# Side-chain changes in a minibinder against a small secreted fungal protein

The starting design is a helical, 89-residue minibinder that lies with two helices against its target, a small secreted protein from leotiomyceta (possibly one domain of it).

Target: MHFPTVAVFAALLSGSALAAPAANVKSMAVASTTWTIENTRRACKANDCTWTFSVNTGSSNTPCTFHTKSTGSALPSRANGEAQTCGPYTVTSSWSGQFGEGNGFTTLAVVNRSSKQIVWPAYTDKQLAKAVVVKPNQNYPVQALP

Starting binder: MSELEKLLLKVIEEIVELAESEDKDEELTYELERLKGLAFPIIGEIEDESPLARKLAEDLKEASNDEIIEAFKKYKEEFEKEEEEEEEQ

Folding the sequences together gives this model.
């Protein structure tokens, strides 16, 4: 029988209540981190929308420029954005009209491949209208890439 | 309910539906993350005017992935109740 884990736990519990409760305390699991996506703006002209925003991790602040493009009469604001690099980040986007007319939205994926972290910022077409800067800045939980 | 609150409820309904799907593949997982990303900014936009959105925002701070889904399930019911009460007036 491999050392019965129960016997070891029982000895630890009975033997260390006074002497080492702090010594047996594990570090708390890392709480969710947030990145702030700052000053997001989408300006569209002809078949190109230019997105500008900054990625603020608390320790860095990286300005980004990102483009979505369309052809013909298609709106570039409804076009998906192919991967583009911004500092340590790779950015893609997709537009969806799944919630009906007037409720279109774009989701960005902002990935740091070195740290294997991602955030999923999203903005409605109404928030982005007339190329206004989105306020207040948006906070997003950082998730791990697999 | 405001138009943004109605949109938030639709987004939450879809999030809960996808989260309860048993055989999620990469496509469904990607879609779930996209919708979670949409919900957060809508919540932030309306939290000053919607008590339910404010409480949801508070519950979502520092929530783990599992806790996020549970919060959406809880507040889905609360928003549906508010919508139903409005229709009865």

On the binder's first helix, Leu7, Lys10, Val11 and Glu14 gather around target Phe99. On the second, Leu35 and Leu38 join that cluster, Tyr30 and Glu33 rest against target Trp120, and Arg34 reaches the strands bearing target Ser94, Phe105 and Thr107. Nothing is measured in a lab: a prediction model supplies both the structures and the effect of each change. Each candidate is made from the best design so far and compared with it.

## 1. E14D/R34Y/F40Q

E14D/R34Y/F40Q reduces predicted binding, and no reliable pose emerges. In the starting binder, Arg34 hydrogen-bonds to target Ser94 and lies against Phe105 and Thr107, which a rigid tyrosine may be unable to do. The other changes also alter residues touching the target, at Phe99 and Pro141, so the cause is not isolated.

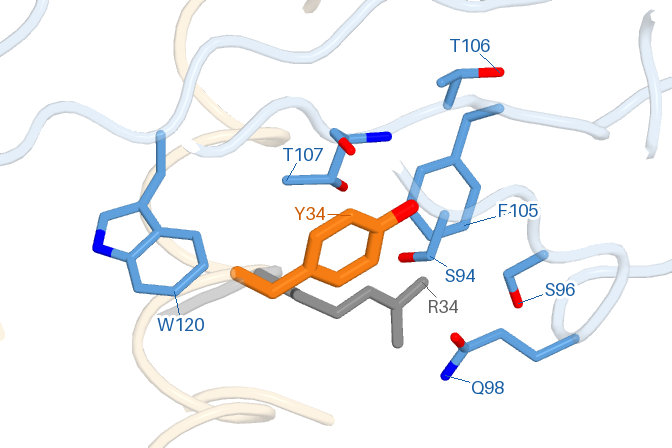
R34Y laid onto the earlier pose, with the old side chain gray, the new one orange, and target residues including Ser94, Phe105 and Thr107 blue. Only one of the repeated predictions is pictured each time, with dashes for its possible hydrogen bonds; the text goes by what most predictions agree on, which may be fewer bonds.

## 2. Y30H/E33T

With Y30H/E33T, predicted binding is essentially unchanged. The pose shifts, binder His30 loses tyrosine's contact with target Trp120, and Thr33 still touches that ring but gives up the hydrogen bond to target Gln143. Those lost contacts appear dispensable here. The starting design is retained.

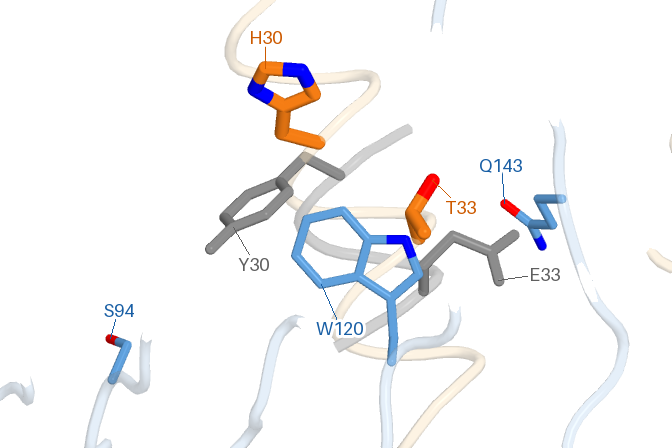
Y30H/E33T beside target Trp120 and Gln143.

## 3. R34E/G37I/N65S

R34E/G37I/N65S is predicted to weaken binding, leaving the binder without a dependable placement. Glutamate reverses the charge at position 34, while isoleucine adds branched bulk where glycine only grazes target Trp120, Ala122 and Tyr140. Either could disturb the fit; binder Asn65 has no stable contact to lose.

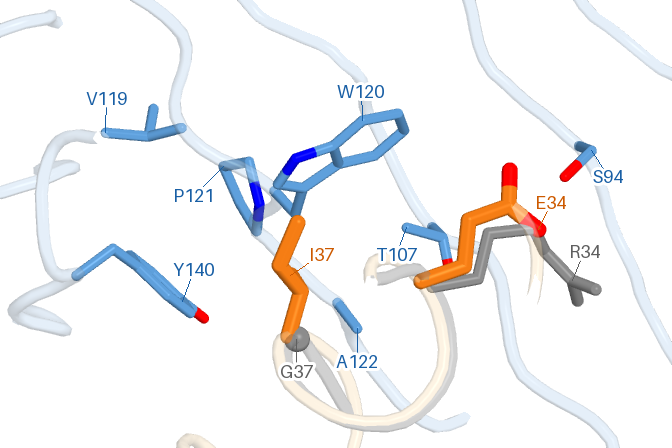
R34E/G37I laid onto the earlier pose near target Ser94, Trp120 and Ala122.

## 4. K10L/R34L/E62N

K10L/R34L/E62N ranks lower, and its pose is uncertain. Leucine at position 34 cannot supply arginine's side-chain hydrogen bond or its reach. However, binder Lys10, which touches target Phe99, is also replaced, along with the noncontacting Glu62.

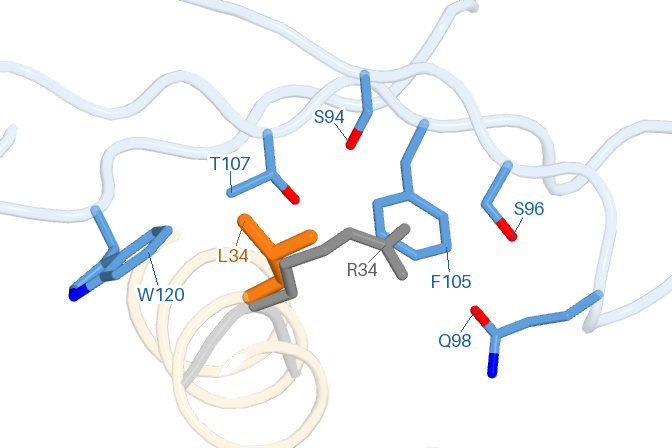
R34L laid onto the earlier pose near target Ser94, Phe105 and Thr107.

## 5. L35M/A63G

L35M/A63G leaves predicted binding about level and is not carried forward. In a shifted pose, the binder's flexible Met35 touches target Gln98 and Phe105 as well as Phe99, while position 63 stays out of contact. Additional contacts do not necessarily raise a design's rank.

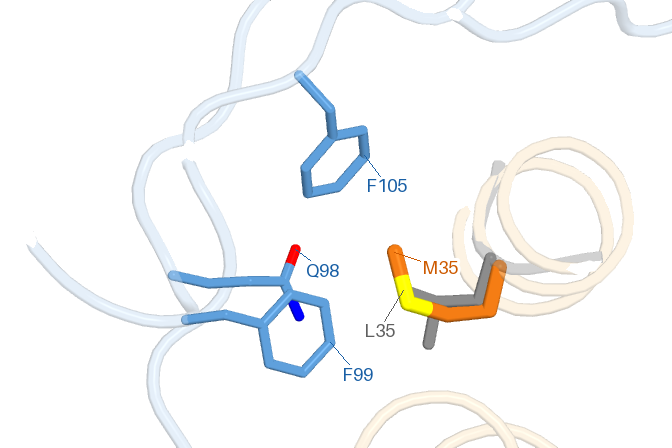
L35M with target Gln98, Phe99 and Phe105, the old binder laid onto the new pose.

## 6. K10R/E33L/R34F

Predicted binding is reduced by K10R/E33L/R34F, and the complex cannot be modelled with confidence. Two nonpolar side chains replace the binder's hydrogen-bond partners for target Gln143 and Ser94. Candidate 2 tolerates losing the Gln143 bond, so suspicion falls more on position 34, although K10R also alters a neighbor of target Phe99.

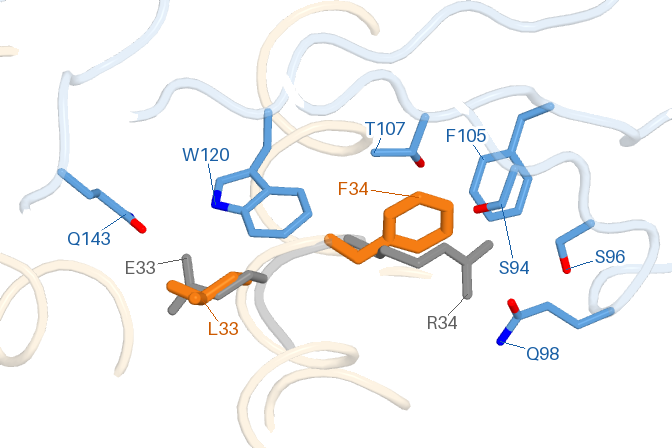
E33L/R34F laid onto the earlier pose near target Ser94, Trp120 and Gln143.

## 7. G37V/L38W/P41F

G37V/L38W/P41F is expected to reduce affinity and yields no trustworthy pose. All three side chains grow on one face of the second helix. Binder Leu38 already contacts target Phe99, Phe105 and Ala122, so tryptophan with two enlarged neighbors may overfill the space.

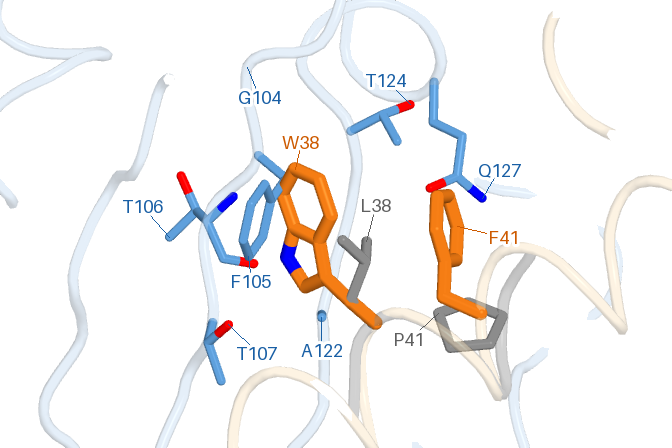
L38W/P41F laid onto the earlier pose near target Phe105, Ala122 and Thr124.

## 8. L38F/F40L

L38F/F40L improves predicted binding and becomes the best design so far. Binder Phe38 keeps leucine's contacts and adds target Thr124, and its ring plausibly suits the aromatic pair Phe99 and Phe105. As the pose shifts, binder Leu40 meets target Tyr140 instead of Pro141, and Arg34 gains packing against target Ser94 and Trp120. The two changes share the credit.

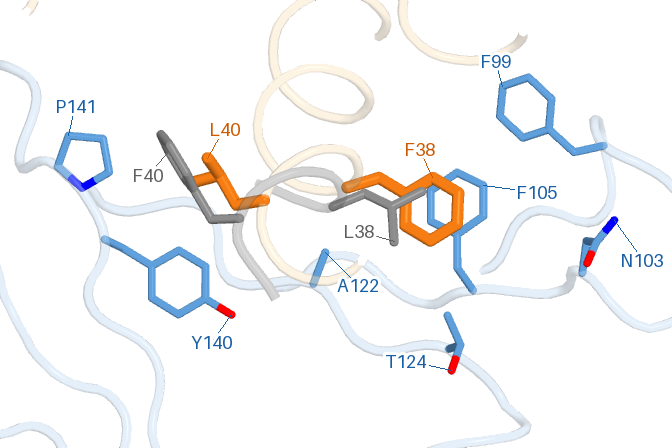
L38F/F40L among target Phe99, Phe105, Thr124 and Tyr140.

## 9. L32I/G37S/P41L

L32I/G37S/P41L is predicted to boost binding greatly, and all three changes are carried forward. Binder Ser37 packs against target Trp120 and hydrogen-bonds to its backbone, using a hydroxyl that glycine lacks. Leu41 extends proline's contact with target Ala122 to Tyr123 and Gln127, and removing a proline may also steady the helix. Binder Ile32 makes no persistent contact. The pose moves again, taking Phe38 away from target Ala122 and Thr124.

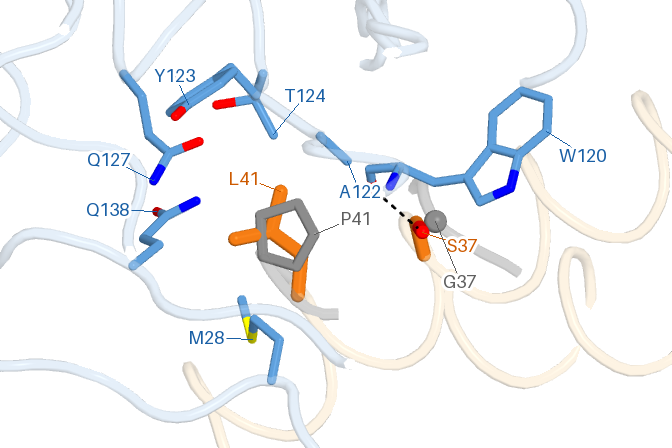
G37S/P41L beside target Trp120, Ala122, Tyr123 and Gln127.

## 10. V11A/F38L/E47I

V11A/F38L/E47I ranks far lower. The pose shifts, yet binder Ala11 still touches target Phe99, Leu38 still touches Phe99 and Phe105, and position 47 remains out of contact. The partners alone do not explain the drop, though two smaller side chains may cover the target's rings less completely.

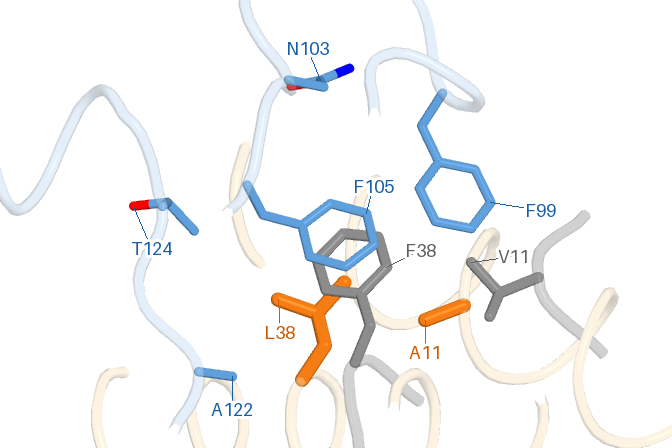
V11A/F38L next to target Phe99 and Phe105.

## 11. E14D/F38R/L40R

E14D/F38R/L40R is predicted to weaken binding sharply, with no credible pose. Arginine puts a charge where binder Phe38 meets target Phe99 and Phe105, probably a poor match for that nonpolar patch. Binder Glu14 and Leu40 have only glancing contacts beforehand.

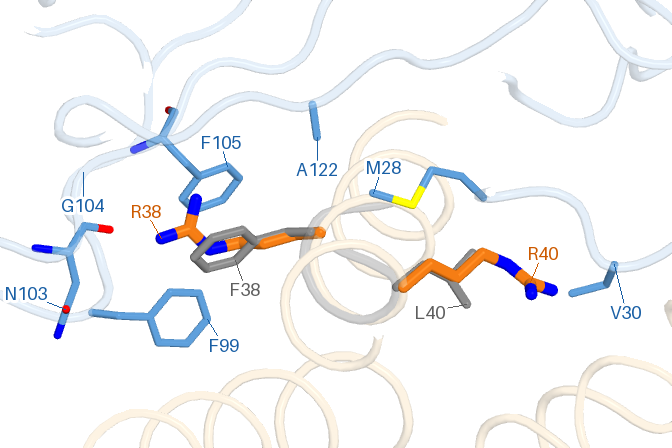
F38R/L40R laid onto the earlier pose near target Met28, Phe99 and Phe105.

## 12. V11I/F38H/E45Q

Predicted binding is greatly reduced with V11I/F38H/E45Q. Binder Ile11 and His38 keep their predecessors' partners in a shifted pose, but histidine is smaller and more polar than phenylalanine. Binder Gln45 also loses a salt bridge to target Lys26 and merely brushes Thr124, offering a second explanation.

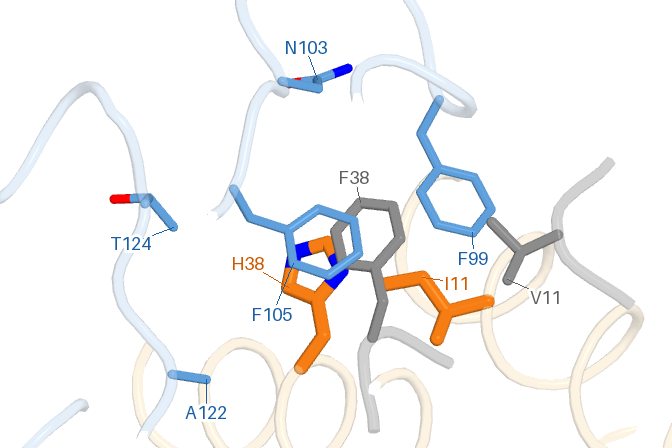
V11I/F38H next to target Phe99 and Phe105.

## 13. E33Q/F38L

E33Q/F38L is expected to reduce affinity substantially. Although the pose shifts, binder Gln33 preserves the contact with target Trp120 and the bond to Gln143, and Leu38 still meets target Phe99 and Phe105. Together with candidate 10, this suggests that leucine fits less well than phenylalanine, though the lost charge at position 33 may contribute.

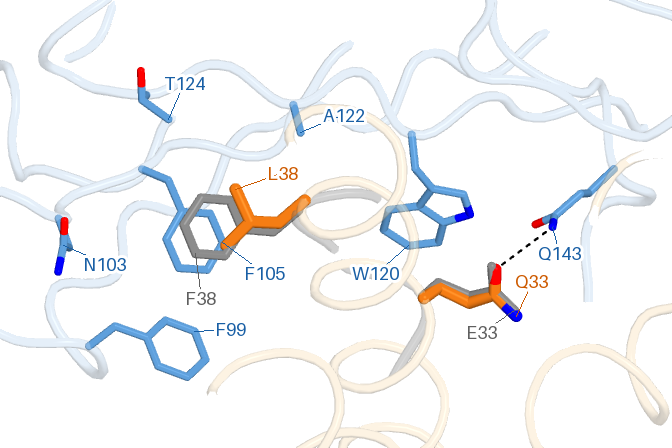
E33Q/F38L with target Phe99, Phe105, Trp120 and Gln143.

## 14. R34Q/S37Q/F38W

R34Q/S37Q/F38W ranks much lower, and its placement is unreliable. Three central binder residues change together. Gln34 is shorter than arginine and neutral, Gln37 may be too long to reproduce serine's bond to the target Trp120 backbone, and Trp38 may crowd target Phe99 and Phe105.

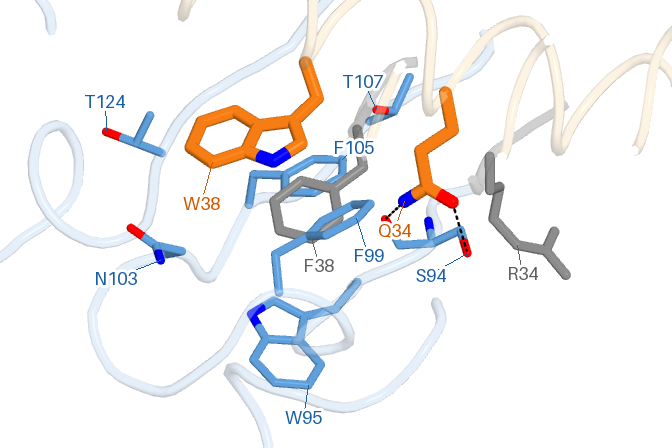
R34Q/F38W near target Ser94, Phe99, Phe105 and Thr107.

## 15. F38H/L41E/E47N

For F38H/L41E/E47N, predicted binding is strongly diminished and the pose is unresolved. Two hydrophobic binder residues become polar, including Leu41, which lies against target Ala122, Tyr123 and Gln127. Burying a carboxylate there would probably be costly. Position 47 has no steady contact beforehand.

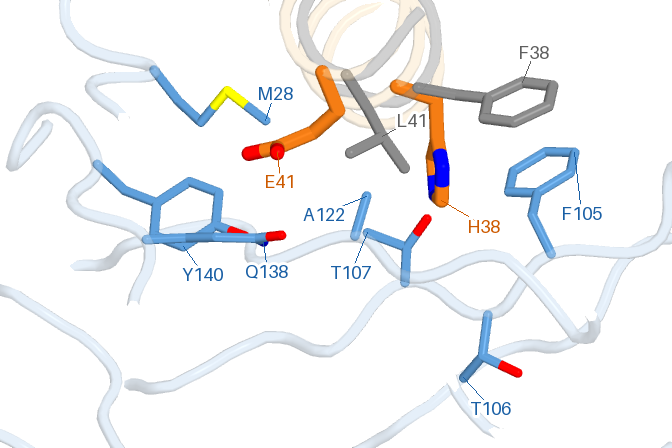
F38H/L41E laid onto the earlier pose near target Phe105 and Ala122.

## 16. R34F/F38L/E47Q

R34F/F38L/E47Q brings a large reduction in predicted binding, again without a convincing pose. Binder Arg34 packs against target Ser94, Thr107 and Trp120, a partly polar site that may suit phenylalanine poorly. A new ring there evidently fails to make up for the one removed at position 38.

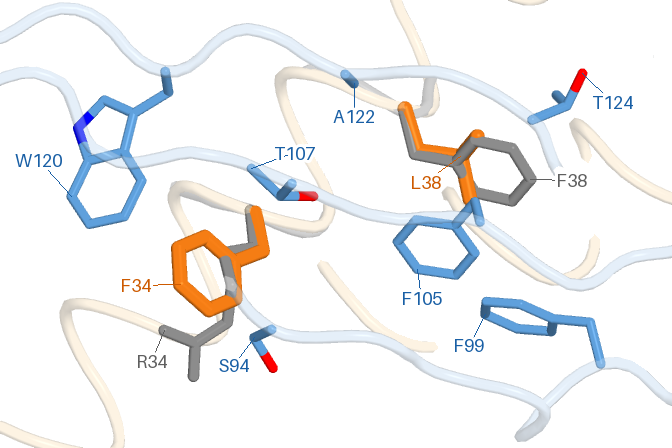
R34F/F38L laid onto the earlier pose near target Ser94, Phe105 and Trp120.

## 17. L7H/S37K/F38Y

L7H/S37K/F38Y is predicted to diminish binding markedly. Binder Lys37 trades the bond to the target Trp120 backbone for one to Gln143. His7 and Tyr38 keep their predecessors' partners but bring polar groups to the cluster around target Phe99. The pose shifts, separating binder Lys10 from target Phe99 and binder Leu41 from target Gln127.

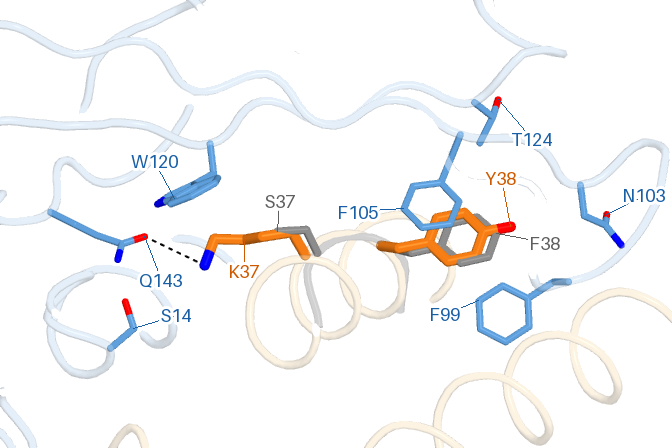
S37K/F38Y with target Phe99, Phe105, Trp120 and Gln143, the old binder laid onto the new pose.

## 18. S21I/L40K/N65Q

S21I/L40K/N65Q is expected to enhance affinity, making it the best design so far. Binder Gln65, one methylene longer than asparagine, gains a hydrogen bond to target Gln143. Lys40 grazes target Pro141 instead of Met28, and Ile21 has no lasting contact. The new bond is the likeliest contributor, but it is not tested alone.

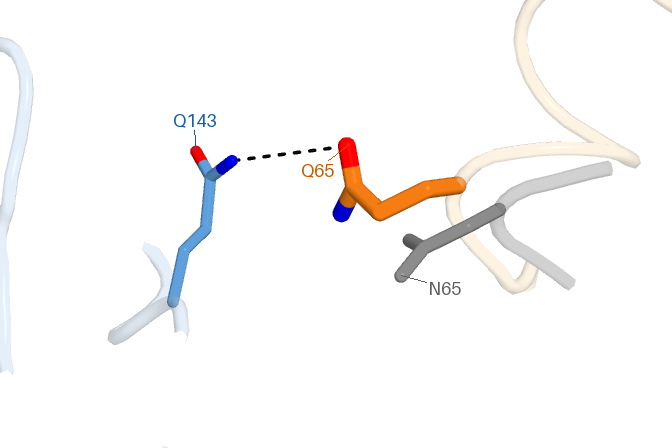
N65Q beside target Gln143.

## 19. R34K/K61A

R34K/K61A ranks lower and is not kept. Binder Lys34 retains the positive charge, packs against target Thr107 and Trp120, and hydrogen-bonds to Ser94, so the contacts offer no clear explanation. Position 61 has no steady target contact either way, hinting that arginine's broad, flat guanidinium group matters beyond its charge.

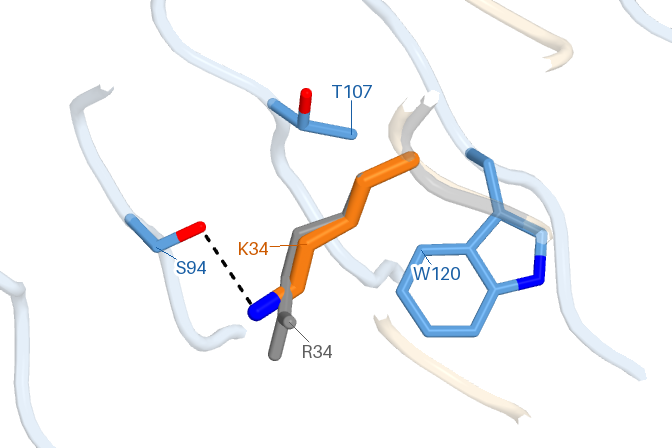
R34K with target Ser94, Thr107 and Trp120.

## What the target wants from a binder

Candidate 18 is the best design overall. It carries S21I/L32I/G37S/L38F/F40K/P41L/N65Q, ranks far above the start and has a confidently predicted interface.

Final binder: MSELEKLLLKVIEEIVELAEIEDKDEELTYEIERLKSFAKLIIGEIEDESPLARKLAEDLKEASQDEIIEAFKKYKEEFEKEEEEEEEQ

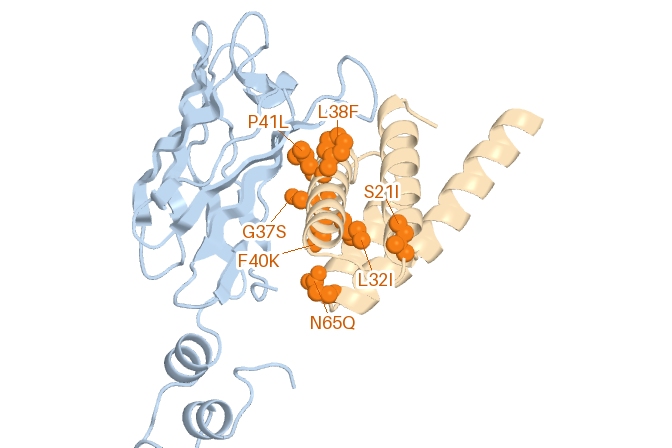
The final complex, with the target pale blue, the binder pale orange and side chains that differ from the start as orange spheres.

The predictions favor a largely hydrophobic cluster around target Phe99, formed by binder Leu7, Val11, Leu35, Phe38 and the chain of Lys10, with Phe38 also meeting target Phe105. They favor arginine at position 34 against target Ser94, Thr107 and Trp120, a small hydrogen-bonding serine at 37 for the Trp120 backbone, and leucine at 41 over target Ala122 and Tyr123. At the edge, binder Gln65 offers a polar partner for target Gln143, while positions 30, 33 and 35 show some tolerance in the starting design.

The predictions disfavor replacing binder Arg34, even with lysine, and exchanging Phe38 for smaller, larger or more polar residues. Bulk at 37 and a negative charge at 41 also appear only in lower-ranking candidates. Because every candidate combines changes, these single-position preferences remain inferences.